The target is the RNA-binding protein KhpA from Lactobacillaceae.

Target sequence: MTSIDGLINKIISPLVDYPKDIEISHNESDRFMEYHLKLNEEDIGRIIGKHGHVIQTIRTIVYSVPVEGQKKARLIVDDGKQ

Starting antibody Fv, numbered sequentially along each chain: VH: QVQLQESGPGLVKPSETLSLTCTVSGFSIDKSLLHWVRQAPGKGLEWLGVIFGEEFTNYNTPFTSRLTISVDTSKNQFSLKLSSVTAADTAVYYCARDDGEAIDHWGQGTLVTVSS VL: EIVLTQSPDFQSVTPKEKVTITCRASQSVGTRLHWYQQKPDQSPKLLIKHASELASGIPSRFSGSGSGTDFTLTINSLEAEDAATYYCQQFRQLPSTFGQGTKLEIK

The two are predicted to dock like this:
Amino acid sequence: MTSIDGLINKIISPLVDYPKDIEISHNESDRFMEYHLKLNEEDIGRIIGKHGHVIQTIRTIVYSVPVEGQKKARLIVDDGKQ
Amino acid sequence: QVQLQESGPGLVKPSETLSLTCTVSGFSIDKSLLHWVRQAPGKGLEWLGVIFGEEFTNYNTPFTSRLTISVDTSKNQFSLKLSSVTAADTAVYYCARDDGEAIDHWGQGTLVTVSS
Amino acid sequence: EIVLTQSPDFQSVTPKEKVTITCRASQSVGTRLHWYQQKPDQSPKLLIKHASELASGIPSRFSGSGSGTDFTLTINSLEAEDAATYYCQQFRQLPSTFGQGTKLEIK
């Protein structure tokens, strides 16, 4: 019953230092449901990191959740620059 | 210190439910990725499933109808239930913690024998 | 699901030699591939995460390389304590999967 936006927030909140700064939105493109994740700048470095370790785990989880219309989910981390 | 310890019956009859508990310490269980992995005698590792808090579970395909992974935050425990077991489910069962990058801590493992 | 195939299944090796173990994925896993060591009668232990990063406390004689579908674990100068079974694991996609294992024995 939790929306995919809500699921992403529940997964990410315990992994960041500033969960109140999390912003999640989504938009649909031809083949994807794109989930945009905005984090506090101090969390971006840790989540993306030099090798992107934590975000890749989050993507593995998010991509496992079915998206309506046979579209594939994509998780994009916004760095505050649109 | 991160520690995990499996517990449960070592012998289960065919068609019954295998039930195991992993007791953890040294980390927050409700904010961690937690895995179950098994290893049949003389065989390789088989991933069973993962739980994150109470919000997310995923089970390996052959087990989706028989496997339940759950967490009890108040007891620092997470558990595995595997229904309708057969001799093919005889294995050492491991619980394991994932730090968001990789599985970095494993329990000692517990052997469960399904005896016909 | 992503199948991981290791080579060789078994290798008998002499101490101080260089040992190479491979893992091939049935589809790309990027760098989301990890290596574990399992000594007899013990739990697995994380060696290498994300294809090439040494886990905490792992000796520098261990190294990993690769991306996509072809991965290698290298032990530069084998020691007797390295006799074990080695597994690769992908967590690029759920369900996560393990390779079948490579057993190393000391001559």
């Amino acid at each position: 019953m939790t929306s995919i936006d809500g699921l992403i927030n529940k997964i990410i909140s315990p992994l960041v230092d500033y969960p109140k700064d999390i912003e999640i939105s989504h938009n649909e493109s031809d083949r994807f449901m794109e989930y945009h994740l905005k984090l506090n700048e101090e969390d971006i470095g840790r989540i993306i990191g030099k090798h992107g370790h934590v975000i890749q785990t989050i993507r593995t989880i998010v991509y496992s959740v079915p998206v309506e219309g046979q579209k594939k989910a994509r998780l994009i981390v916004d760095d505050g620059k649109q | 210190q991160v520690q995990l310890q499996e517990s449960g019956p070592g012998l289960v009859k065919p068609s019954e439910t295998l039930s195991l508990t992993c007791t953890v310490s040294g980390f927050s269980i409700d904010k961690s990725l937690l895995h179950w992995v098994r290893q049949a005698p003389g065989k390789g590792l088989e991933w069973l499933g993962v739980i994150f808090g109470e919000e997310f579970t995923n089970y390996n395909t052959p087990f989706t109808s028989r496997l339940t992974i759950s967490v009890d935050t108040s007891k620092n425990q997470f558990s595995l239930k595997l229904s309708s077991v057969t001799a093919a489910d005889t294995a050492v069962y491991y619980c394991a913690r994932d730090d968001g990058e990789a599985i970095d801590h494993w329990g000692q493992g517990t052997l469960v024998t399904v005896s016909s | 699901e992503i199948v991981l195939t290791q080579s060789p299944d078994f290798q008998s090796v002499t101490p101080k030699e260089k040992v190479t173990i491979t893992c091939r994925a049935s589809q790309s896993v990027g760098t989301r591939l990890h290596w574990y060591q399992q000594k007899p009668d013990q739990s697995p232990k994380l060696l290498i995460k994300h294809a090439s990063e040494l886990a905490s406390g792992i000796p520098s004689r261990f190294s990993g390389s690769g991306s996509g579908t072809d991965f290698t674990l290298t032990i530069n100068s084998l020691e007797a304590e390295d006799a074990a079974t080695y597994y690769c694991q992908q967590f690029r996609q759920l369900p996560s999967t393990f390779g079948q294992g490579t057993k190393l024995e000391i001559k």

Every structure and effect described here comes from computational prediction, not from measurement.

Problem 1. What do light-chain F91L + R92Y + L94K, all in CDR-L3, do to the starting design?

Solution. Predicted affinity decreases sharply, so the start remains the parent sequence. Light-chain F91 and R92 make backbone hydrogen bonds to target T60, while the F91 ring touches T60 and L94 lies against T60 and S64. The variant cannot be placed reliably, and no single substitution can be blamed.

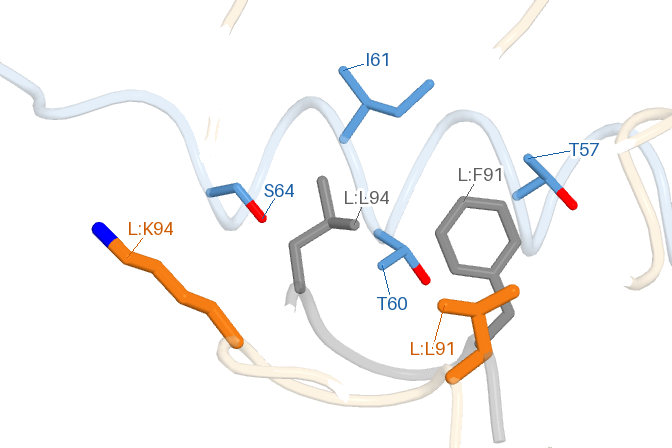
Light-chain L94K and F91L, with old side chains gray, new ones orange, and target T57, T60, I61 and S64 blue. These views use one predicted model apiece and draw its polar contacts as dashes; the text follows the consensus of the predictions, so the two can differ.

Problem 2. How does heavy-chain F56Y, which adds a hydroxyl in CDR-H2, compare with the parent sequence?

Solution. The modelled interaction gets much weaker, and phenylalanine stays. Its ring rests on target I61, whereas the tyrosine variant has no dependable pose. The hydroxyl may be hard to fit against this nonpolar surface on the end of a rigid ring.

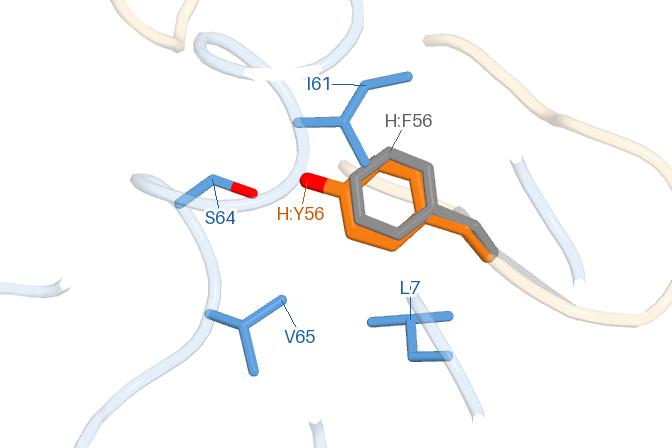
Heavy-chain F56Y, overlaid on the parent pose, with target L7, I61, S64 and V65.

Problem 3. What follows from heavy-chain G100Y in CDR-H3?

Solution. Predicted affinity increases greatly, and this variant becomes the parent sequence. Glycine offers only a backbone hydrogen bond to target T57. Tyrosine keeps that bond and packs against target I11, L15, V54 and T57, probably burying a largely hydrophobic patch between helices. Heavy-chain F52 also gains contact with target K10, and heavy-chain F56 with target V65.

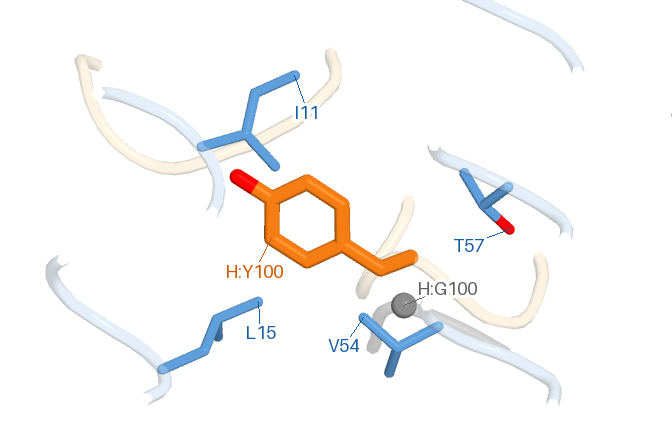
Heavy-chain G100Y among target I11, L15, V54 and T57.

Problem 4. How does heavy-chain K31W in CDR-H1 fare alongside light-chain E53S + L94Q?

Solution. The modelled interaction is far weaker, so none is kept. In the parent sequence, heavy-chain K31 touches target P14, light-chain E53 in CDR-L2 hydrogen-bonds to target H51 and H53, and light-chain L94 meets target T60 and S64. Serine may be too short to reach the histidines, but the variant's placement is uncertain and the three effects cannot be separated.

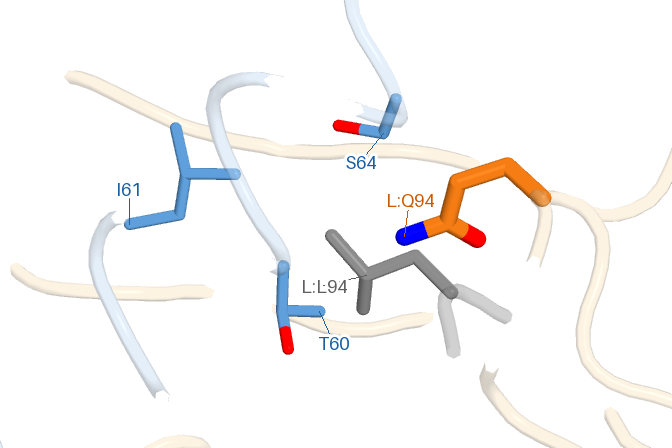
Light-chain L94Q beside target T60, I61 and S64.

Problem 5. What is the effect of heavy-chain K31G + Y100R?

Solution. A large decrease in predicted affinity leaves the parent sequence unchanged. Glycine removes the side chain that meets target P14, and arginine brings a charge to the position facing target I11, L15 and V54. Either could be costly, though there is no reliable pose to check.

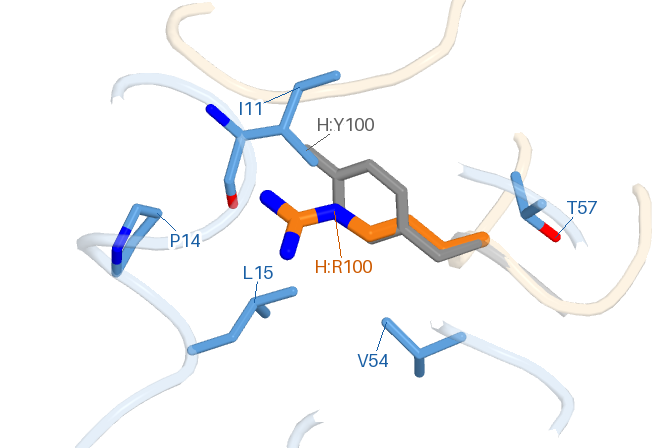
Heavy-chain Y100R, superimposed on the parent pose, with target I11, P14, L15, V54 and T57.

Problem 6. This step makes light-chain H50Q in CDR-L2. What happens?

Solution. The modelled interaction weakens greatly, and histidine is retained. Light-chain H50 both hydrogen-bonds to target H53 and presses against it. With glutamine, no clear binding arrangement emerges. Since glutamine can also form hydrogen bonds, the shape of the ring may be what matters.

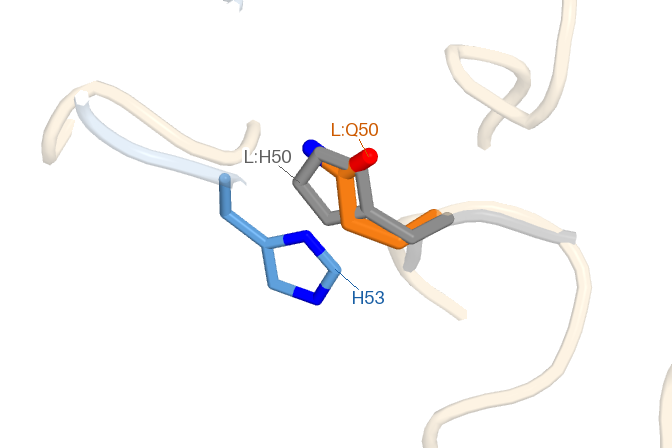
Light-chain H50Q, laid onto the parent pose, next to target H53.

Problem 7. Where do heavy-chain K31V + Y100G leave the design?

Solution. Predicted affinity is much lower, and the pair is dropped. Valine shortens the residue beside target P14, while glycine removes the ring covering target I11, L15, V54 and T57. The new geometry is uncertain, but step 3 suggests that losing the ring explains much of the decrease.

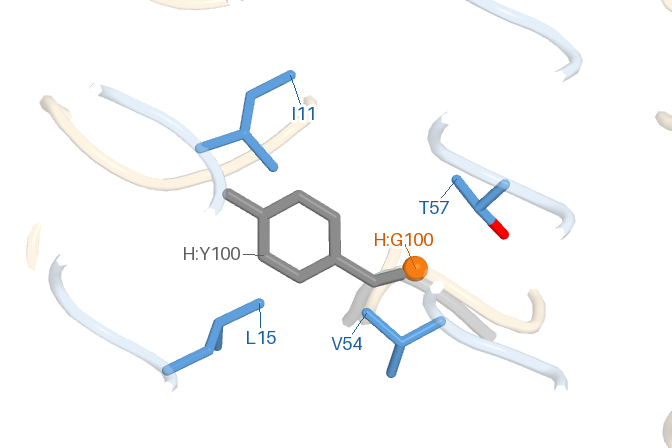
Heavy-chain Y100G, overlaid on the parent pose, with target I11, L15, V54 and T57.

Problem 8. What does heavy-chain E101S in CDR-H3 change?

Solution. It makes the modelled interaction much weaker, so glutamate stays. Heavy-chain E101 lies against target H53, and the serine variant cannot be positioned with confidence. Serine probably lacks the reach for this contact, and the lost negative charge may matter too.

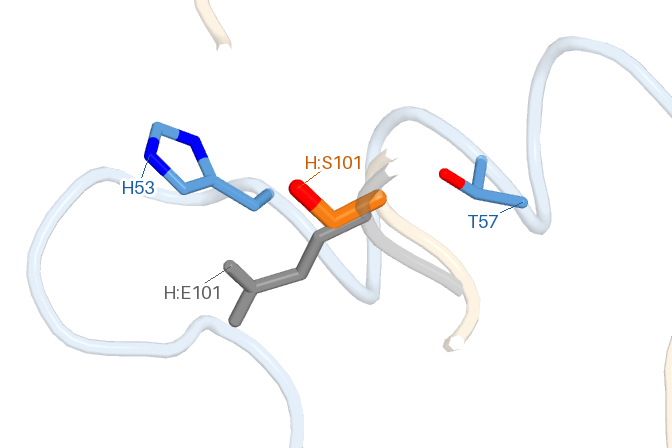
Heavy-chain E101S, placed on the parent pose, near target H53 and T57.

Problem 9. How does heavy-chain F56Q perform together with light-chain R92K?

Solution. Predicted affinity increases, and both enter the parent sequence. Glutamine keeps the contacts with target L7 and V65 but loses I61, which heavy-chain F52 picks up. Lysine preserves the backbone hydrogen bond to target T60. Heavy-chain D30 and K31 gain target P14 and L15 respectively, while heavy-chain F52 and E55 leave target K10 and light-chain L94 leaves T60. The interface appears to resettle, and neither substitution can be credited alone.

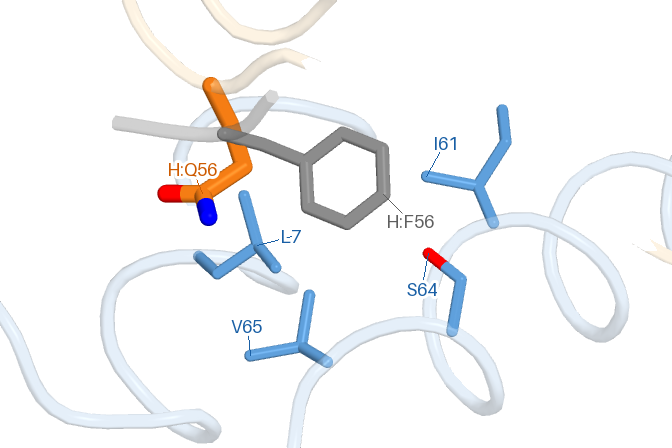
Heavy-chain F56Q with target L7, I61, S64 and V65.

Problem 10. What results from heavy-chain D30V with light-chain R32L, one in each chain's first CDR?

Solution. Predicted affinity is about the same, and the parent sequence stands. Valine touches target P14 as aspartate does. Leucine keeps target Q56 but gives up arginine's packing and hydrogen bond with T57, and heavy-chain Y100 loses target V54. New contacts may compensate: light-chain E53 forms a salt bridge with target K50, and light-chain F91 reaches target I61.

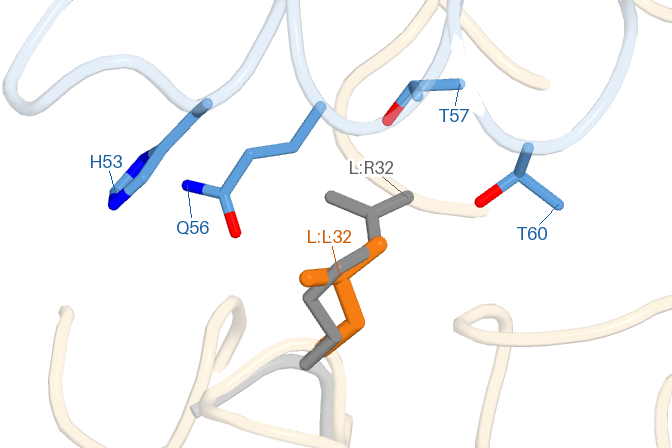
Light-chain R32L beside target H53, Q56, T57 and T60.

Problem 11. Heavy-chain Y100F removes a hydroxyl from CDR-H3. What is the result?

Solution. The modelled interaction is essentially unchanged, so the parent sequence keeps tyrosine. Both rings contact target I11, L15, V54, T57 and I58, and the backbone hydrogen bond to T57 persists. The ring, rather than its hydroxyl, seems to do the work.

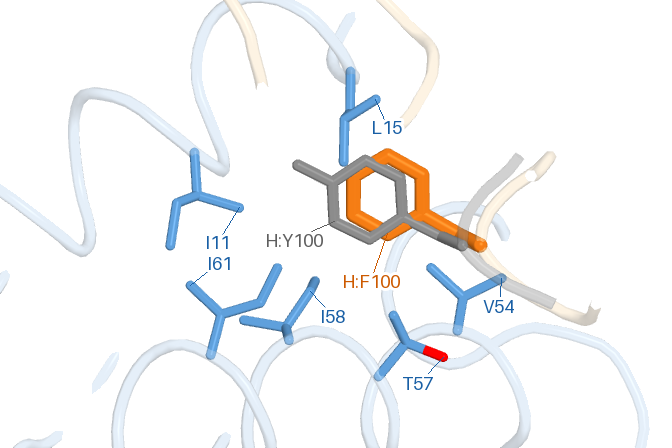
Heavy-chain Y100F among target I11, L15, V54, T57, I58 and I61.

Problem 12. How do light-chain H50R + F91S + Q93N compare with the parent sequence?

Solution. Predicted affinity decreases steeply, and all three are set aside. Beforehand, light-chain H50 rests on target H53, light-chain F91 covers target T57 and T60, and light-chain Q93 only grazes T60. The variant has no trustworthy pose. Losing the two rings is a plausible cause, though this step isolates neither.

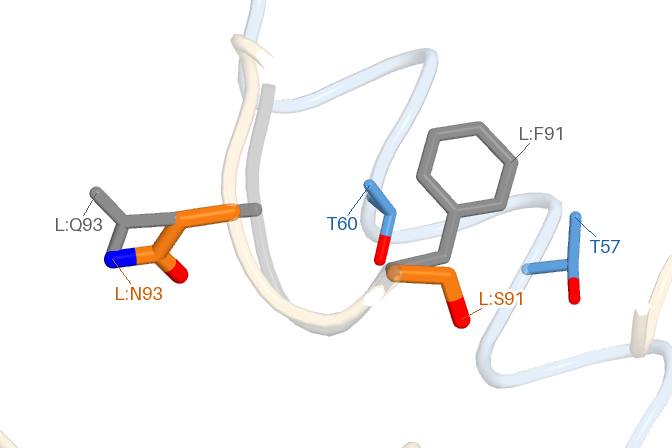
Light-chain F91S and Q93N, overlaid on the parent pose, with target T57 and T60.

Problem 13. What happens when heavy-chain Y100V accompanies light-chain H50T + E53N?

Solution. The modelled interaction gets far weaker, and the parent sequence is retained. Valine is hydrophobic but probably too small to span the patch around target I11, L15 and I58. Both light-chain substitutions also shorten residues that contact target H53. With the variant's placement unresolved, each explanation remains tentative.

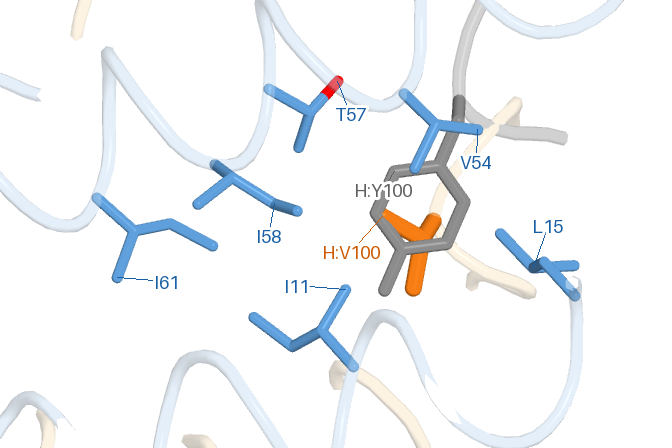
Heavy-chain Y100V with target I11, L15, V54, T57, I58 and I61.

Problem 14. What do heavy-chain I29L + Q56F + Y100F, one in each heavy-chain CDR, do together?

Solution. The modelled interaction gets stronger, giving a new parent sequence. Heavy-chain F56 keeps target L7 and trades V65 for I61, while F100 preserves tyrosine's contacts. Neither residue at heavy-chain position 29 touches the target consistently, so any effect there is presumably indirect.

Nearby, heavy-chain K31 gains a hydrogen bond to the backbone of target P14, F52 gains P14, and E55 regains target K10. Heavy-chain D30, K31 and F52 lose packing on target P14, L15 and L7 respectively. Y100F alone is neutral in step 11, which points to the other substitutions or to the combination.

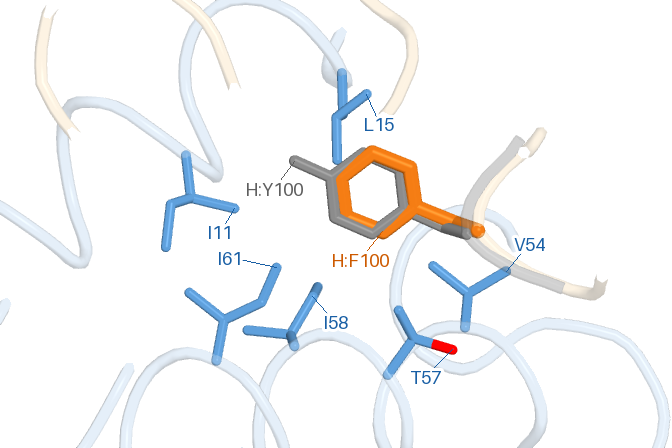
Heavy-chain Y100F beside target I11, L15, V54, T57, I58 and I61.

Problem 15. How does heavy-chain F100R fare with light-chain R32T + F91S?

Solution. Predicted affinity decreases greatly, and none is carried forward. Heavy-chain R100 packs only against target L15, light-chain T32 merely brushes target Q56 and makes no bond to T57, and light-chain S91 lacks the ring's contacts with T57 and T60. Neighbouring contacts shift too, with heavy-chain K31 losing its bond to target P14. The backbone hydrogen bonds to target T57 and T60 survive, suggesting that they cannot make up for lost side-chain packing.

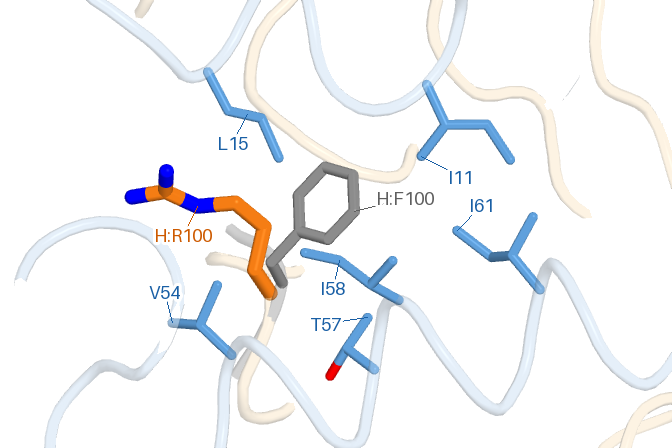
Heavy-chain F100R among target I11, L15, V54, T57, I58 and I61.

The best design overall comes from step 14. It differs from the start by heavy-chain I29L + G100F and light-chain R92K, and has a confidently modelled interface with far higher predicted affinity.

Final sequence: VH: QVQLQESGPGLVKPSETLSLTCTVSGFSLDKSLLHWVRQAPGKGLEWLGVIFGEEFTNYNTPFTSRLTISVDTSKNQFSLKLSSVTAADTAVYYCARDDFEAIDHWGQGTLVTVSS VL: EIVLTQSPDFQSVTPKEKVTITCRASQSVGTRLHWYQQKPDQSPKLLIKHASELASGIPSRFSGSGSGTDFTLTINSLEAEDAATYYCQQFKQLPSTFGQGTKLEIK

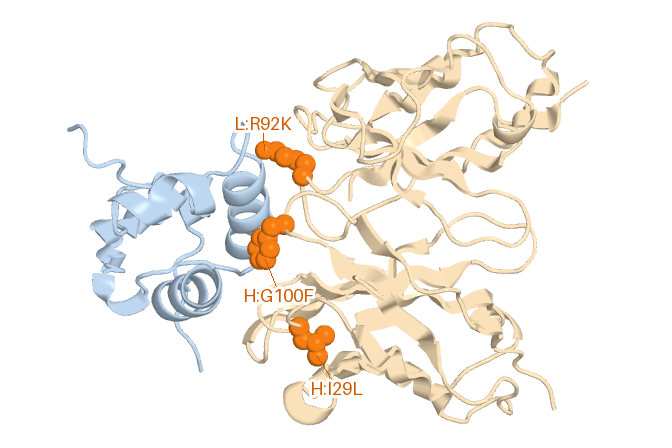
The whole final complex, with the target pale blue, the binder pale orange, and side chains that differ from the start as orange spheres.

Against KhpA, the predictions most clearly favor an aromatic ring, phenylalanine or tyrosine, at heavy-chain position 100, covering target I11, L15, V54, T57 and I58. Heavy-chain L33, F52 and F56 extend the nonpolar contact across target L7, I11, P14 and I61. Position 56 also accommodates glutamine, at least alongside light-chain K92.

Around target H53, the predictions favor histidine at light-chain position 50 and glutamate at heavy-chain position 101, with light-chain E53 adding a hydrogen bond. Along target T57, T60 and S64, they favor aromatic light-chain F91 and aliphatic L94, with backbone hydrogen bonds from positions 91 and 92, although that evidence comes only from combined substitutions. They argue against heavy-chain F56Y and E101S, light-chain H50Q, and small or positively charged residues at heavy-chain position 100.